Recognition of a Cro/CI family regulator by an antibody Fv

A surface that mixes exposed aromatic rings with amides and charged groups asks two things of a binder: it must cover the nonpolar parts, and it must supply partners for the polar groups that it takes away from water. The site studied here, on a Cro/CI family transcriptional regulator from Enterobacterales, posed this problem to an antibody Fv. All structures and effects on binding came from computation, and none was measured.

Target sequence: MLKRDLISHFGTATAAAKALGVSKSTVSLWKEIVPWQYALLAEKQTDGALTFDSKSYDKTNESAA

Starting design: VH: QVQLVQSGAEVKKPGASVKVSCKAFGYTFTEATIHWVRQAPGQGLEWVGWILIDAAFTNYAQKFQGRVTMTRDTSISTAYMELSRLRSDDTAVYYCARSLNYIEYDREMDYWGQGTMVTVSS VL: DIQMTQSPSSVSASVGDRVTIACRASQSIRSHLNWYQQRPGKAPQLLIYAASTLQSGVPSRFSGSGSGTDFTLTINSLQPEDFATYYCQQSRTSPFTFGGGTKLEIK

Folding the sequences together gives this model.
């Protein structure tokens, strides 16, 4: 789950944080990917409008290495 | 220093409940997930579940569904695991272990508590 | 649930030996494989995460390899303090199942 897709779904980072029951500072600490536990929470809180995809959380940082 | 300090050993009768505590030191408690893992005497490790500390969001192994409750108190940096309707095969050492929420995609348990022995006997 | 199979269940070796422990998953876990060391009477300690990444403070004689379903922990130049039980664990899909353990005994 991309952080930008989470924020876009709720409109703002503050609205996303409120929907998850966490602080805005928690959301601001995330990089490009919503951490997998919070992605599962977001799927639950949106009744599946945002989906957890396990492929997004597989190690893909071989970086062509 | 990151440290997880657990409550003391418990002796329970079948049918009772137990609540084990895990107090965190040396890091921001709300930036982590706490796992609970048990080990029966002479046996291997068995994953019980996790709690996402910030949101109090839980995930349990199916065999513990309906008997386990994981909670936390962020004001004292403490996680809890309560196991109900105890039976003799719940006799084990119960560990809490930390994983960080957002440093990496990985879900490794990097620091562990010392363990809490729970003995269930008549 | 993903089944994690470790082999051997026990191994006896001498100081200075190279020891290899195998771990197999019942389905692909990509690189979501962790290794833990448990000394007698102690809590487990993280050795390796993401199949091959050493945890900070872990001696370089420990290494991990593999991806998908087949993984290996290697201890080069075995030391007396390496007497312990070793567990693999998958962390791709809940429940985060452990292997049965490998007890390493030093001759």
């Amino acid at each position: 789950m991309l952080k930008r897709d989470l924020i876009s779904h709720f409109g703002t980072a503050t609205a996303a944080a409120k929907a998850l029951g966490v602080s805005k500072s928690t959301v601001s600490l995330w990089k490009e990917i919503v951490p997998w536990q919070y992605a599962l929470l977001a799927e639950k809180q949106t009744d599946g409008a945002l989906t957890f995809d396990s492929k997004s959380y597989d190690k893909t940082n071989e970086s062509a290495a | 220093q990151v440290q997880l300090v657990q409550s003391g050993a418990e002796v329970k009768k079948p049918g009772a409940s137990v609540k084990v505590s895990c107090k965190a030191f040396g890091y921001t408690f709300t930036e982590a997930t706490i796992h609970w893992v048990r080990q029966a005497p002479g046996q291997g490790l068995e994953w019980v579940g996790w709690i996402l500390i910030d949101a109090a969001f839980t995930n349990y192994a199916q065999k513990f569904q309906g008997r386990v409750t994981m909670t936390r108190d962020t004001s004292i940096s403490t996680a809890y695991m309560e196991l109900s309707r105890l039976r003799s095969d719940d006799t084990a050492v119960y560990y809490c272990a930390r994983s960080l929420n957002y440093i990496e995609y990985d879900r490794e348990m990097d620091y562990w508590g010392q363990g809490t022995m729970v003995t269930v006997s008549s | 649930d993903i089944q994690m199979t470790q082999s051997p269940s026990s191994v006896s070796a001498s100081v200075g030996d190279r020891v290899t422990i195998a771990c197999r998953a019942s389905q692909s876990i990509r690189s979501h494989l962790n290794w833990y060391q448990q000394r007698p009477g102690k809590a487990p300690q993280l050795l390796i995460y993401a199949a091959s990444t050493l945890q900070s403070g872990v001696p370089s004689r420990f290494s991990g390899s593999g991806s998908g379903t087949d993984f290996t922990l290697t201890i080069n130049s075995l030391q007396p303090e390496d007497f312990a039980t070793y567990y693999c664990q998958q962390s791709r899909t809940s429940p985060f199942t452990f292997g049965g353990g490998t007890k390493l005994e030093i001759k």

Residues are numbered sequentially along each chain, without an antibody numbering scheme. Binder residues are marked heavy or light, and all others belong to the target.

In the starting model, CDR-H2 lay against the target helix bearing W36, Q37 and Y38, CDR-H3 reached from W30 to K59, and the light chain gathered around D58.

1. Carrying heavy L52V and heavy F57G, the binder was predicted to bind far less well than the starting design. Heavy L52 had rested against Q37 and Y38, and heavy F57 had covered L40, L41 and K44. The candidate could not be placed reliably on the target. Both substitutions removed nonpolar bulk, probably leaving the helix poorly covered, but their effects could not be separated.

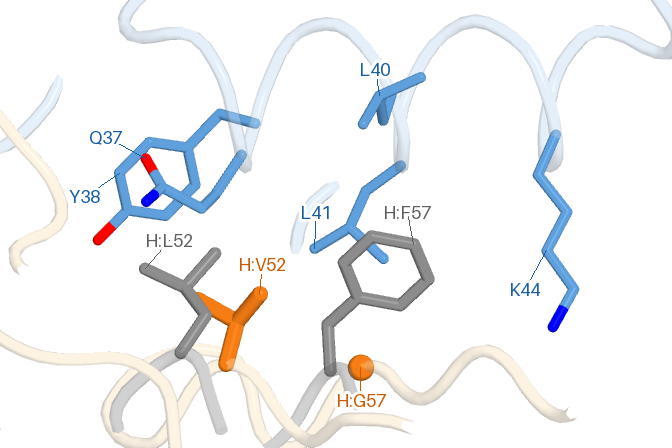
Heavy L52V and heavy F57G beside target Q37, Y38, L40, L41 and K44, with old side chains gray, new ones orange and target residues blue. The close-ups each come from a single predicted structure, whose polar contacts are dashed; the text follows the consensus of the predictions, so the two can differ.

2. When light H32T and light F96I were introduced, predicted binding weakened. Light H32 had hydrogen-bonded to D58 and the backbone of Y57, whereas threonine only grazed Y57. Isoleucine likewise barely reached W36, against which light F96 had packed. Heavy N101 also lost its hydrogen bonds to Q37 and Y38. New packing elsewhere, against Y57 and K59, apparently did not make up for the missing rings.

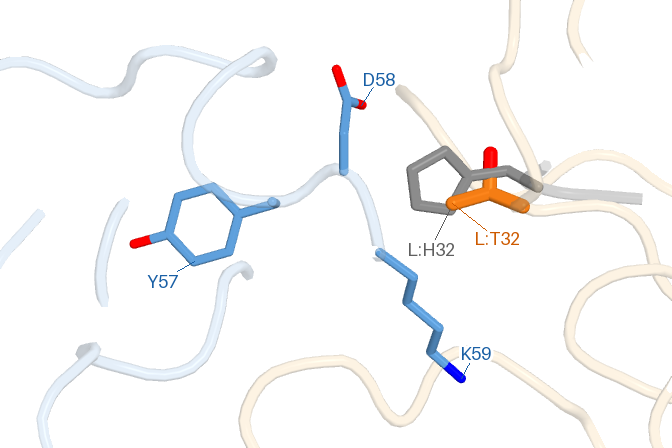
Light H32T beside target Y57, D58 and K59.

3. The candidate with heavy D54N and heavy A55N was expected to lose much of its affinity. Heavy D54 had hydrogen-bonded to T26 and Y38, while heavy A55 had brushed L20, G21, V22 and L41. No dependable arrangement of the complex emerged. A larger, polar residue may have suited the alanine's nonpolar surroundings poorly, though that substitution was not tested alone.

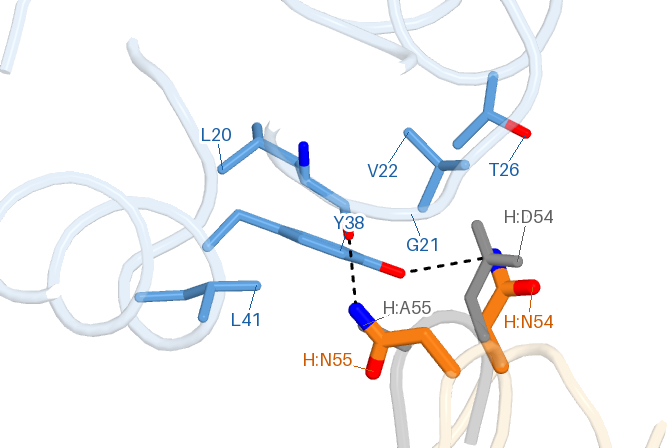
Heavy D54N and heavy A55N beside target L20, G21, V22, T26, Y38 and L41.

4. According to the model, heavy E104Y with light S94G probably enhanced recognition. The glutamate had made no lasting contact, but the tyrosine lay against I33, V34 and P35 and hydrogen-bonded to the backbone of K31. A ring tipped with a hydroxyl suits such a nonpolar loop with accessible backbone. Light position 94 had no stable contact before or after, so the tyrosine was the likelier contributor, although unproven. Both substitutions were carried forward.

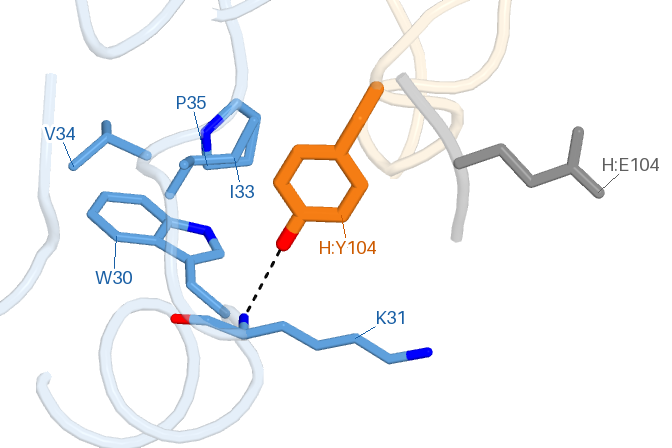
Heavy E104Y beside target W30, K31, I33, V34 and P35.

5. For heavy L52I with heavy Y104F, the prediction was a much poorer binder than the best design so far. Phenylalanine lacked the hydroxyl available for bonding to the K31 backbone, and isoleucine moved the branch point of a side chain that had fitted against Q37 and Y38. Either could have mattered, but the modelled complex was too uncertain to say.

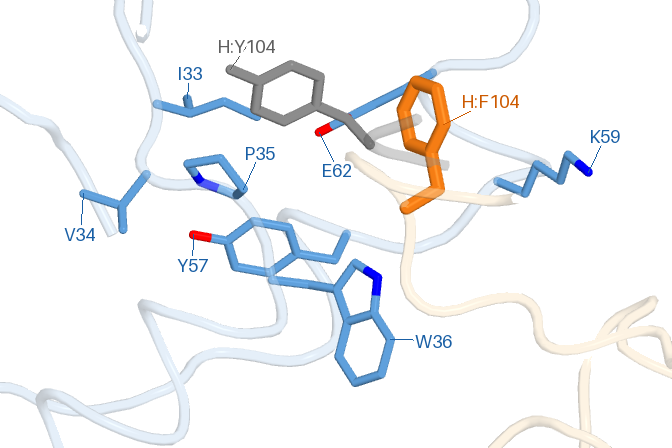
Heavy Y104F beside target I33, V34, P35, W36 and Y57.

6. With heavy A55V and heavy N101Y, computed binding was far weaker than that of the best design so far. The valine reached G21 and Y38, and the tyrosine lay against P35 and Y38 but gave up the asparagine's hydrogen bond to Q37. Heavy D54 lost its packing against V22 and Y38, and heavy Y102 left W30. The added bulk may have displaced these neighbours.

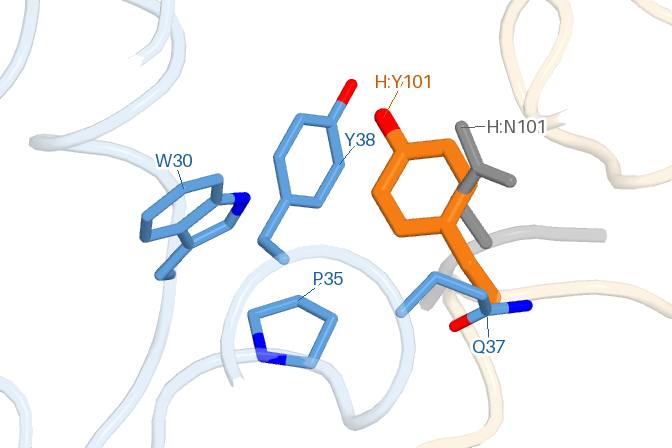
Heavy N101Y beside target W30, P35, Q37 and Y38.

7. Bearing heavy D54M and heavy L100Y, the binder was greatly impaired in modelled binding. Methionine kept the contact with V22 but neither packed against Y38 nor hydrogen-bonded to it, and heavy N101 also came away from that ring. The new tyrosine, like the leucine before it, merely brushed Q37. Poorer engagement of Y38 was a plausible cause.

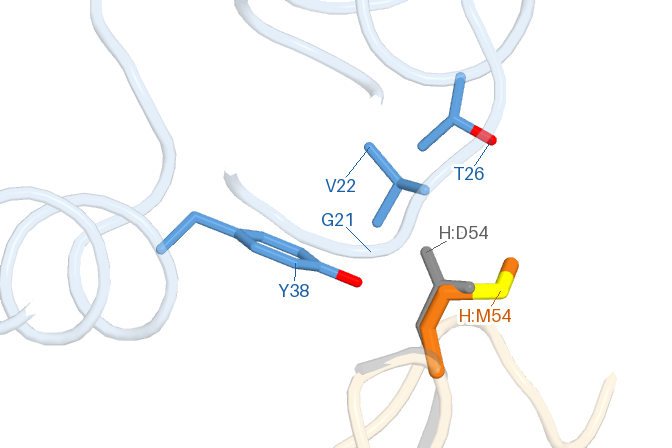
Heavy D54M beside target G21, V22, T26 and Y38.

8. When heavy Y105F and light T93P were introduced, predicted binding improved. Heavy Y105 had lain along Y57, D58 and K59. In a shifted pose, the phenylalanine settled among W36, F52, S54, Y57 and D58, and its backbone hydrogen-bonded to that of Y57. Light P93 met W36, where threonine had made no stable contact. Heavy I103 gained a backbone hydrogen bond with W36, although heavy N101 released Q37 and heavy Y102 left W30 and P35. The less polar side chains may together have suited this aromatic patch, and both were kept.

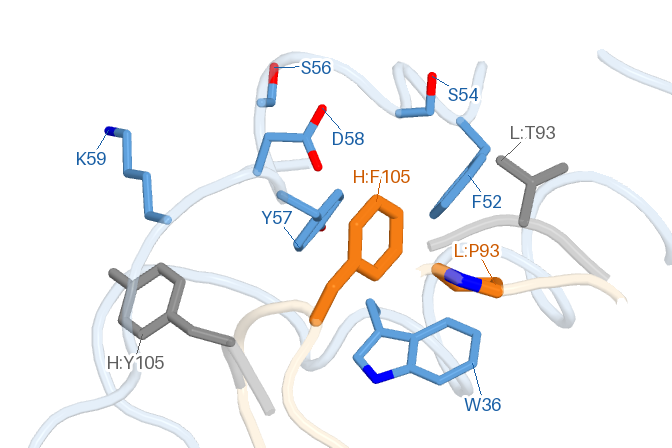
Heavy Y105F and light T93P beside target W36, F52, S54, Y57 and D58.

9. The candidate with heavy T33N, heavy W50E, heavy Y104I and heavy F105R was expected to lose affinity sharply. Heavy T33 had hydrogen-bonded to Q37, and the replaced rings had covered residues including W36, F52 and Y57. No trustworthy pose was found. Bringing charges to this aromatic surface was probably costly, because charged groups resist losing their water.

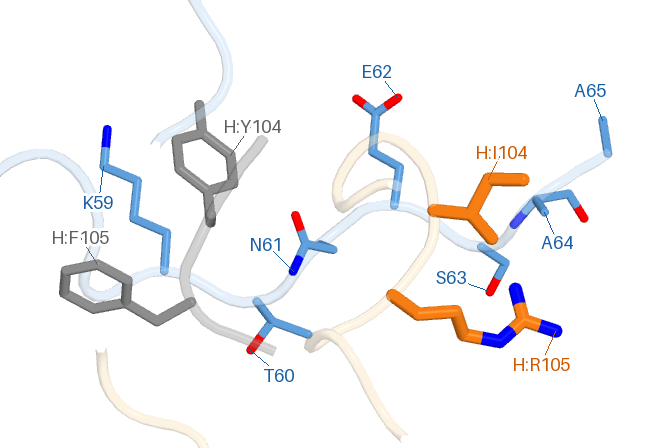
Heavy Y104I and heavy F105R, laid onto the earlier design's pose, beside target K59 through A65.

10. By the model's account, heavy L52D with light R30A, light H32E and light R92K probably impaired recognition severely. The original light-chain residues had all contacted D58, with light R92 forming a salt bridge. The candidate's placement was unresolved, but glutamate could have repelled D58, and aspartate was an unlikely substitute for leucine against Q37 and Y38.

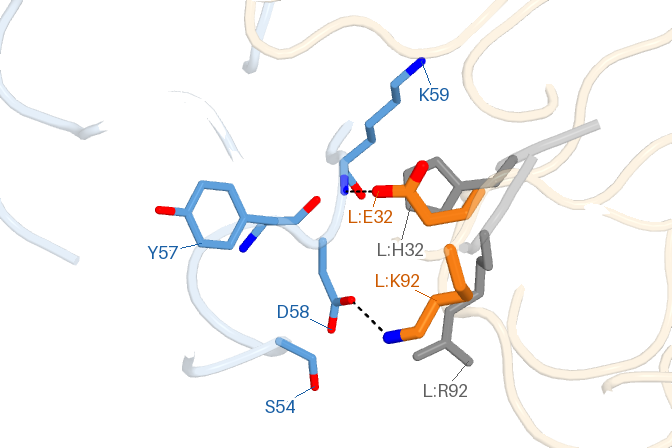
Light H32E and light R92K beside target S54, Y57, D58 and K59.

11. For heavy Y102L with light R92V, the prediction was a roughly neutral change. The tyrosine's contact with N61 and the arginine's salt bridge to D58 gave way to glancing contacts, and heavy F105 lost its backbone bond to Y57. A new hydrogen bond from light R30 to S54 and packing of light P93 against F52 may have compensated. The salt bridge seemed dispensable in this setting, but neither substitution was adopted.

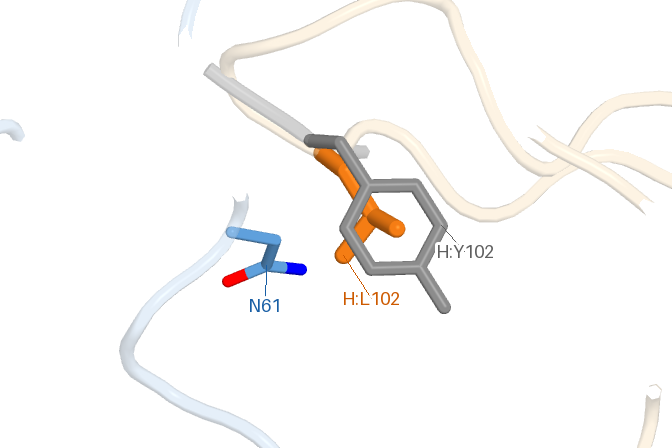
Heavy Y102L beside target N61.

12. With heavy D54N, heavy I103L, heavy D106T and heavy M109F, computed binding was stronger than that of the best design so far. The asparagine hydrogen-bonded to Y38, replacing the aspartate's contacts with V22 and T26. Heavy I103 had engaged I33, W36 and N61, and heavy D106 had bonded to N61, but their replacements made no lasting contact, and heavy position 109 made none before or after. The pose shifted again, returning heavy N101 to Q37, heavy Y102 to W30 and heavy Y104 to the K31 backbone. The benefit may therefore have come from a reseated CDR-H3, though no single substitution could be credited. All four were carried forward, so heavy D54N, also present in candidate 3, was acceptable in at least this context.

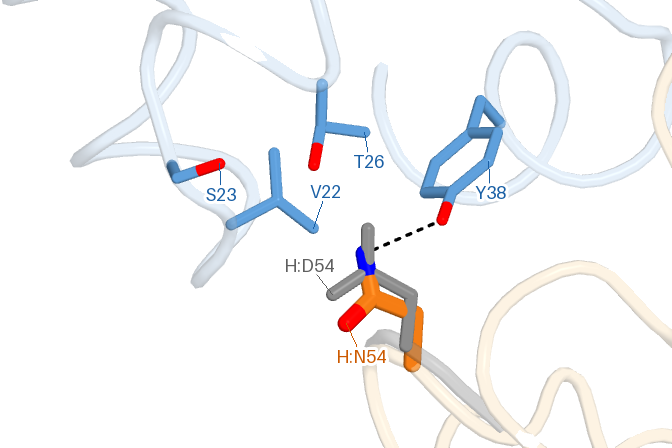
Heavy D54N beside target V22, S23, T26 and Y38.

13. Carrying heavy N54V, heavy F105I, light R30W and light S31T, the binder was predicted to fall far below the best design so far. Valine touched V22 and Y38, but its side chain could not hydrogen-bond. Isoleucine kept Y57 and reached T60 while losing I33 and K59, and heavy Y102 left W30. The light-chain replacements made much the same contacts as before. The heavy-chain losses thus seemed the likelier cause, despite new contacts between heavy N101 and Y38.

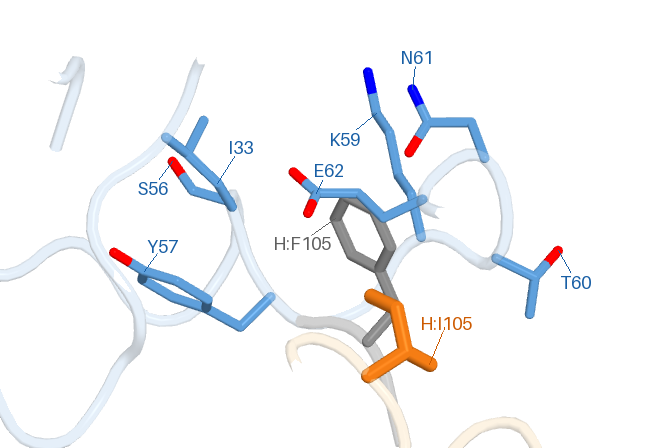
Heavy F105I beside target I33, Y57, K59 and T60.

14. When heavy Y104W and heavy R107Y were introduced, modelled binding weakened greatly. Tryptophan still lay against K31 and I33 but lost P35 and the hydrogen bond to the K31 backbone. Tyrosine preserved the arginine's packing against W36 without its bond to the Y57 backbone. Heavy N101 and heavy Y102 also let go of Q37 and W30, respectively. Ring surface apparently could not replace well-aimed hydrogen bond donors.

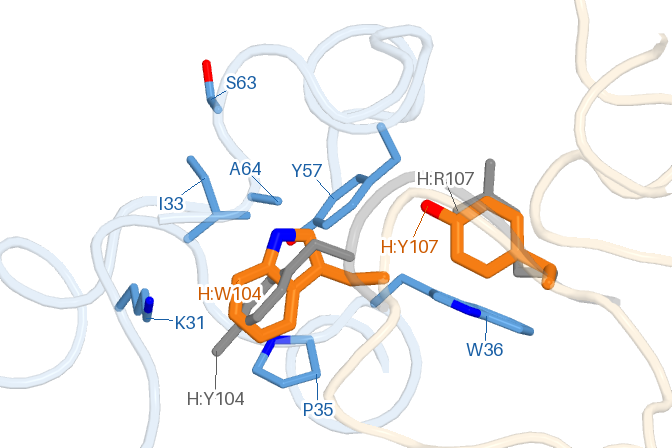
Heavy Y104W and heavy R107Y beside target K31, I33, P35, W36 and Y57.

15. The candidate with heavy F105W and heavy R107M was expected to lose affinity. The larger ring left I33 and Y57 and rested on K59 and T60, perhaps because it did not fit the phenylalanine's place. Methionine covered W36 but offered no donor to the Y57 backbone. The hydrogen bonds to Q37 from heavy N101 and to K31 from heavy Y104 also disappeared, as did packing against W30, suggesting a disturbance along the loop.

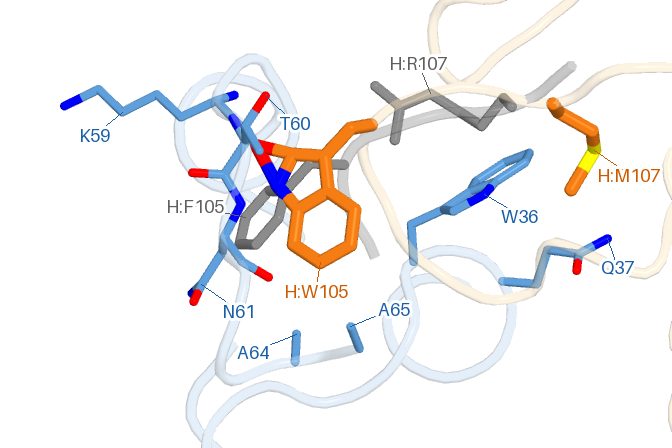
Heavy F105W and heavy R107M beside target W36, Q37, K59, T60 and N61.

16. In the model, heavy L103T, heavy Y104T, heavy F105N and heavy R107F probably damaged recognition badly. Heavy T103 only skimmed P35, and heavy T104 kept I33 and P35 but lost K31. Heavy N105 left I33 and Y57, while heavy F107 covered W36 without bonding to Y57. Hydrogen bonds to Q37, Y38 and S54 were lost elsewhere, although heavy N54 found the G21 backbone. Small polar residues seemed unable to stand in for the rings, but the loss of the arginine could equally have contributed.

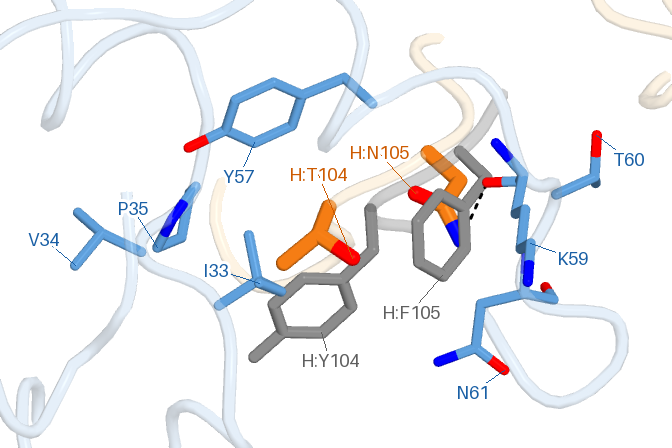
Heavy Y104T and heavy F105N beside target I33, V34, P35, Y57, K59 and T60.

The best design overall was candidate 12, which combined heavy D54N, I103L, E104Y, Y105F, D106T and M109F with light T93P and S94G. It was predicted to bind far better than the starting design, and its interface was modelled with confidence.

Final design: VH: QVQLVQSGAEVKKPGASVKVSCKAFGYTFTEATIHWVRQAPGQGLEWVGWILINAAFTNYAQKFQGRVTMTRDTSISTAYMELSRLRSDDTAVYYCARSLNYLYFTREFDYWGQGTMVTVSS VL: DIQMTQSPSSVSASVGDRVTIACRASQSIRSHLNWYQQRPGKAPQLLIYAASTLQSGVPSRFSGSGSGTDFTLTINSLQPEDFATYYCQQSRPGPFTFGGGTKLEIK

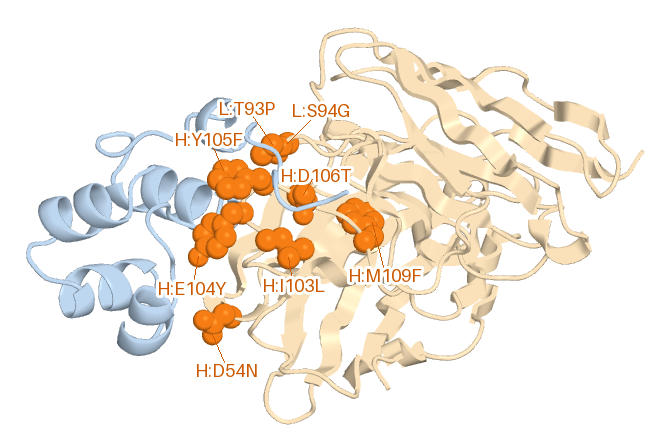
The whole final complex, with the target pale blue, the binder pale orange and the side chains that differ from the start as orange spheres.

Taken together, the predictions favored nonpolar cover for the target helix and its surroundings: heavy W50, L52 and F57 along the stretch from target W36 to L41, with light P93 and F96 also against target W36. In CDR-H3 they favored tyrosine at heavy 104, phenylalanine at heavy 105 and arginine at heavy 107, the tyrosine and arginine each combining packing with a hydrogen bond to the target backbone. Small polar residues at heavy 33, 54 and 101 served target Q37 and Y38, while light R30, H32 and R92 surrounded target D58. Heavy Y102 and light R92 tolerated joint replacement in an earlier pose.

The predictions disfavored shrinking or charging the nonpolar residues over the helix, adding bulk at heavy 55 and 101, putting a nonpolar residue at heavy 54, bringing an acid near target D58, and giving up the backbone-directed donors at heavy 104 and 107. Because every candidate carried several substitutions, these preferences remained inferences from combinations.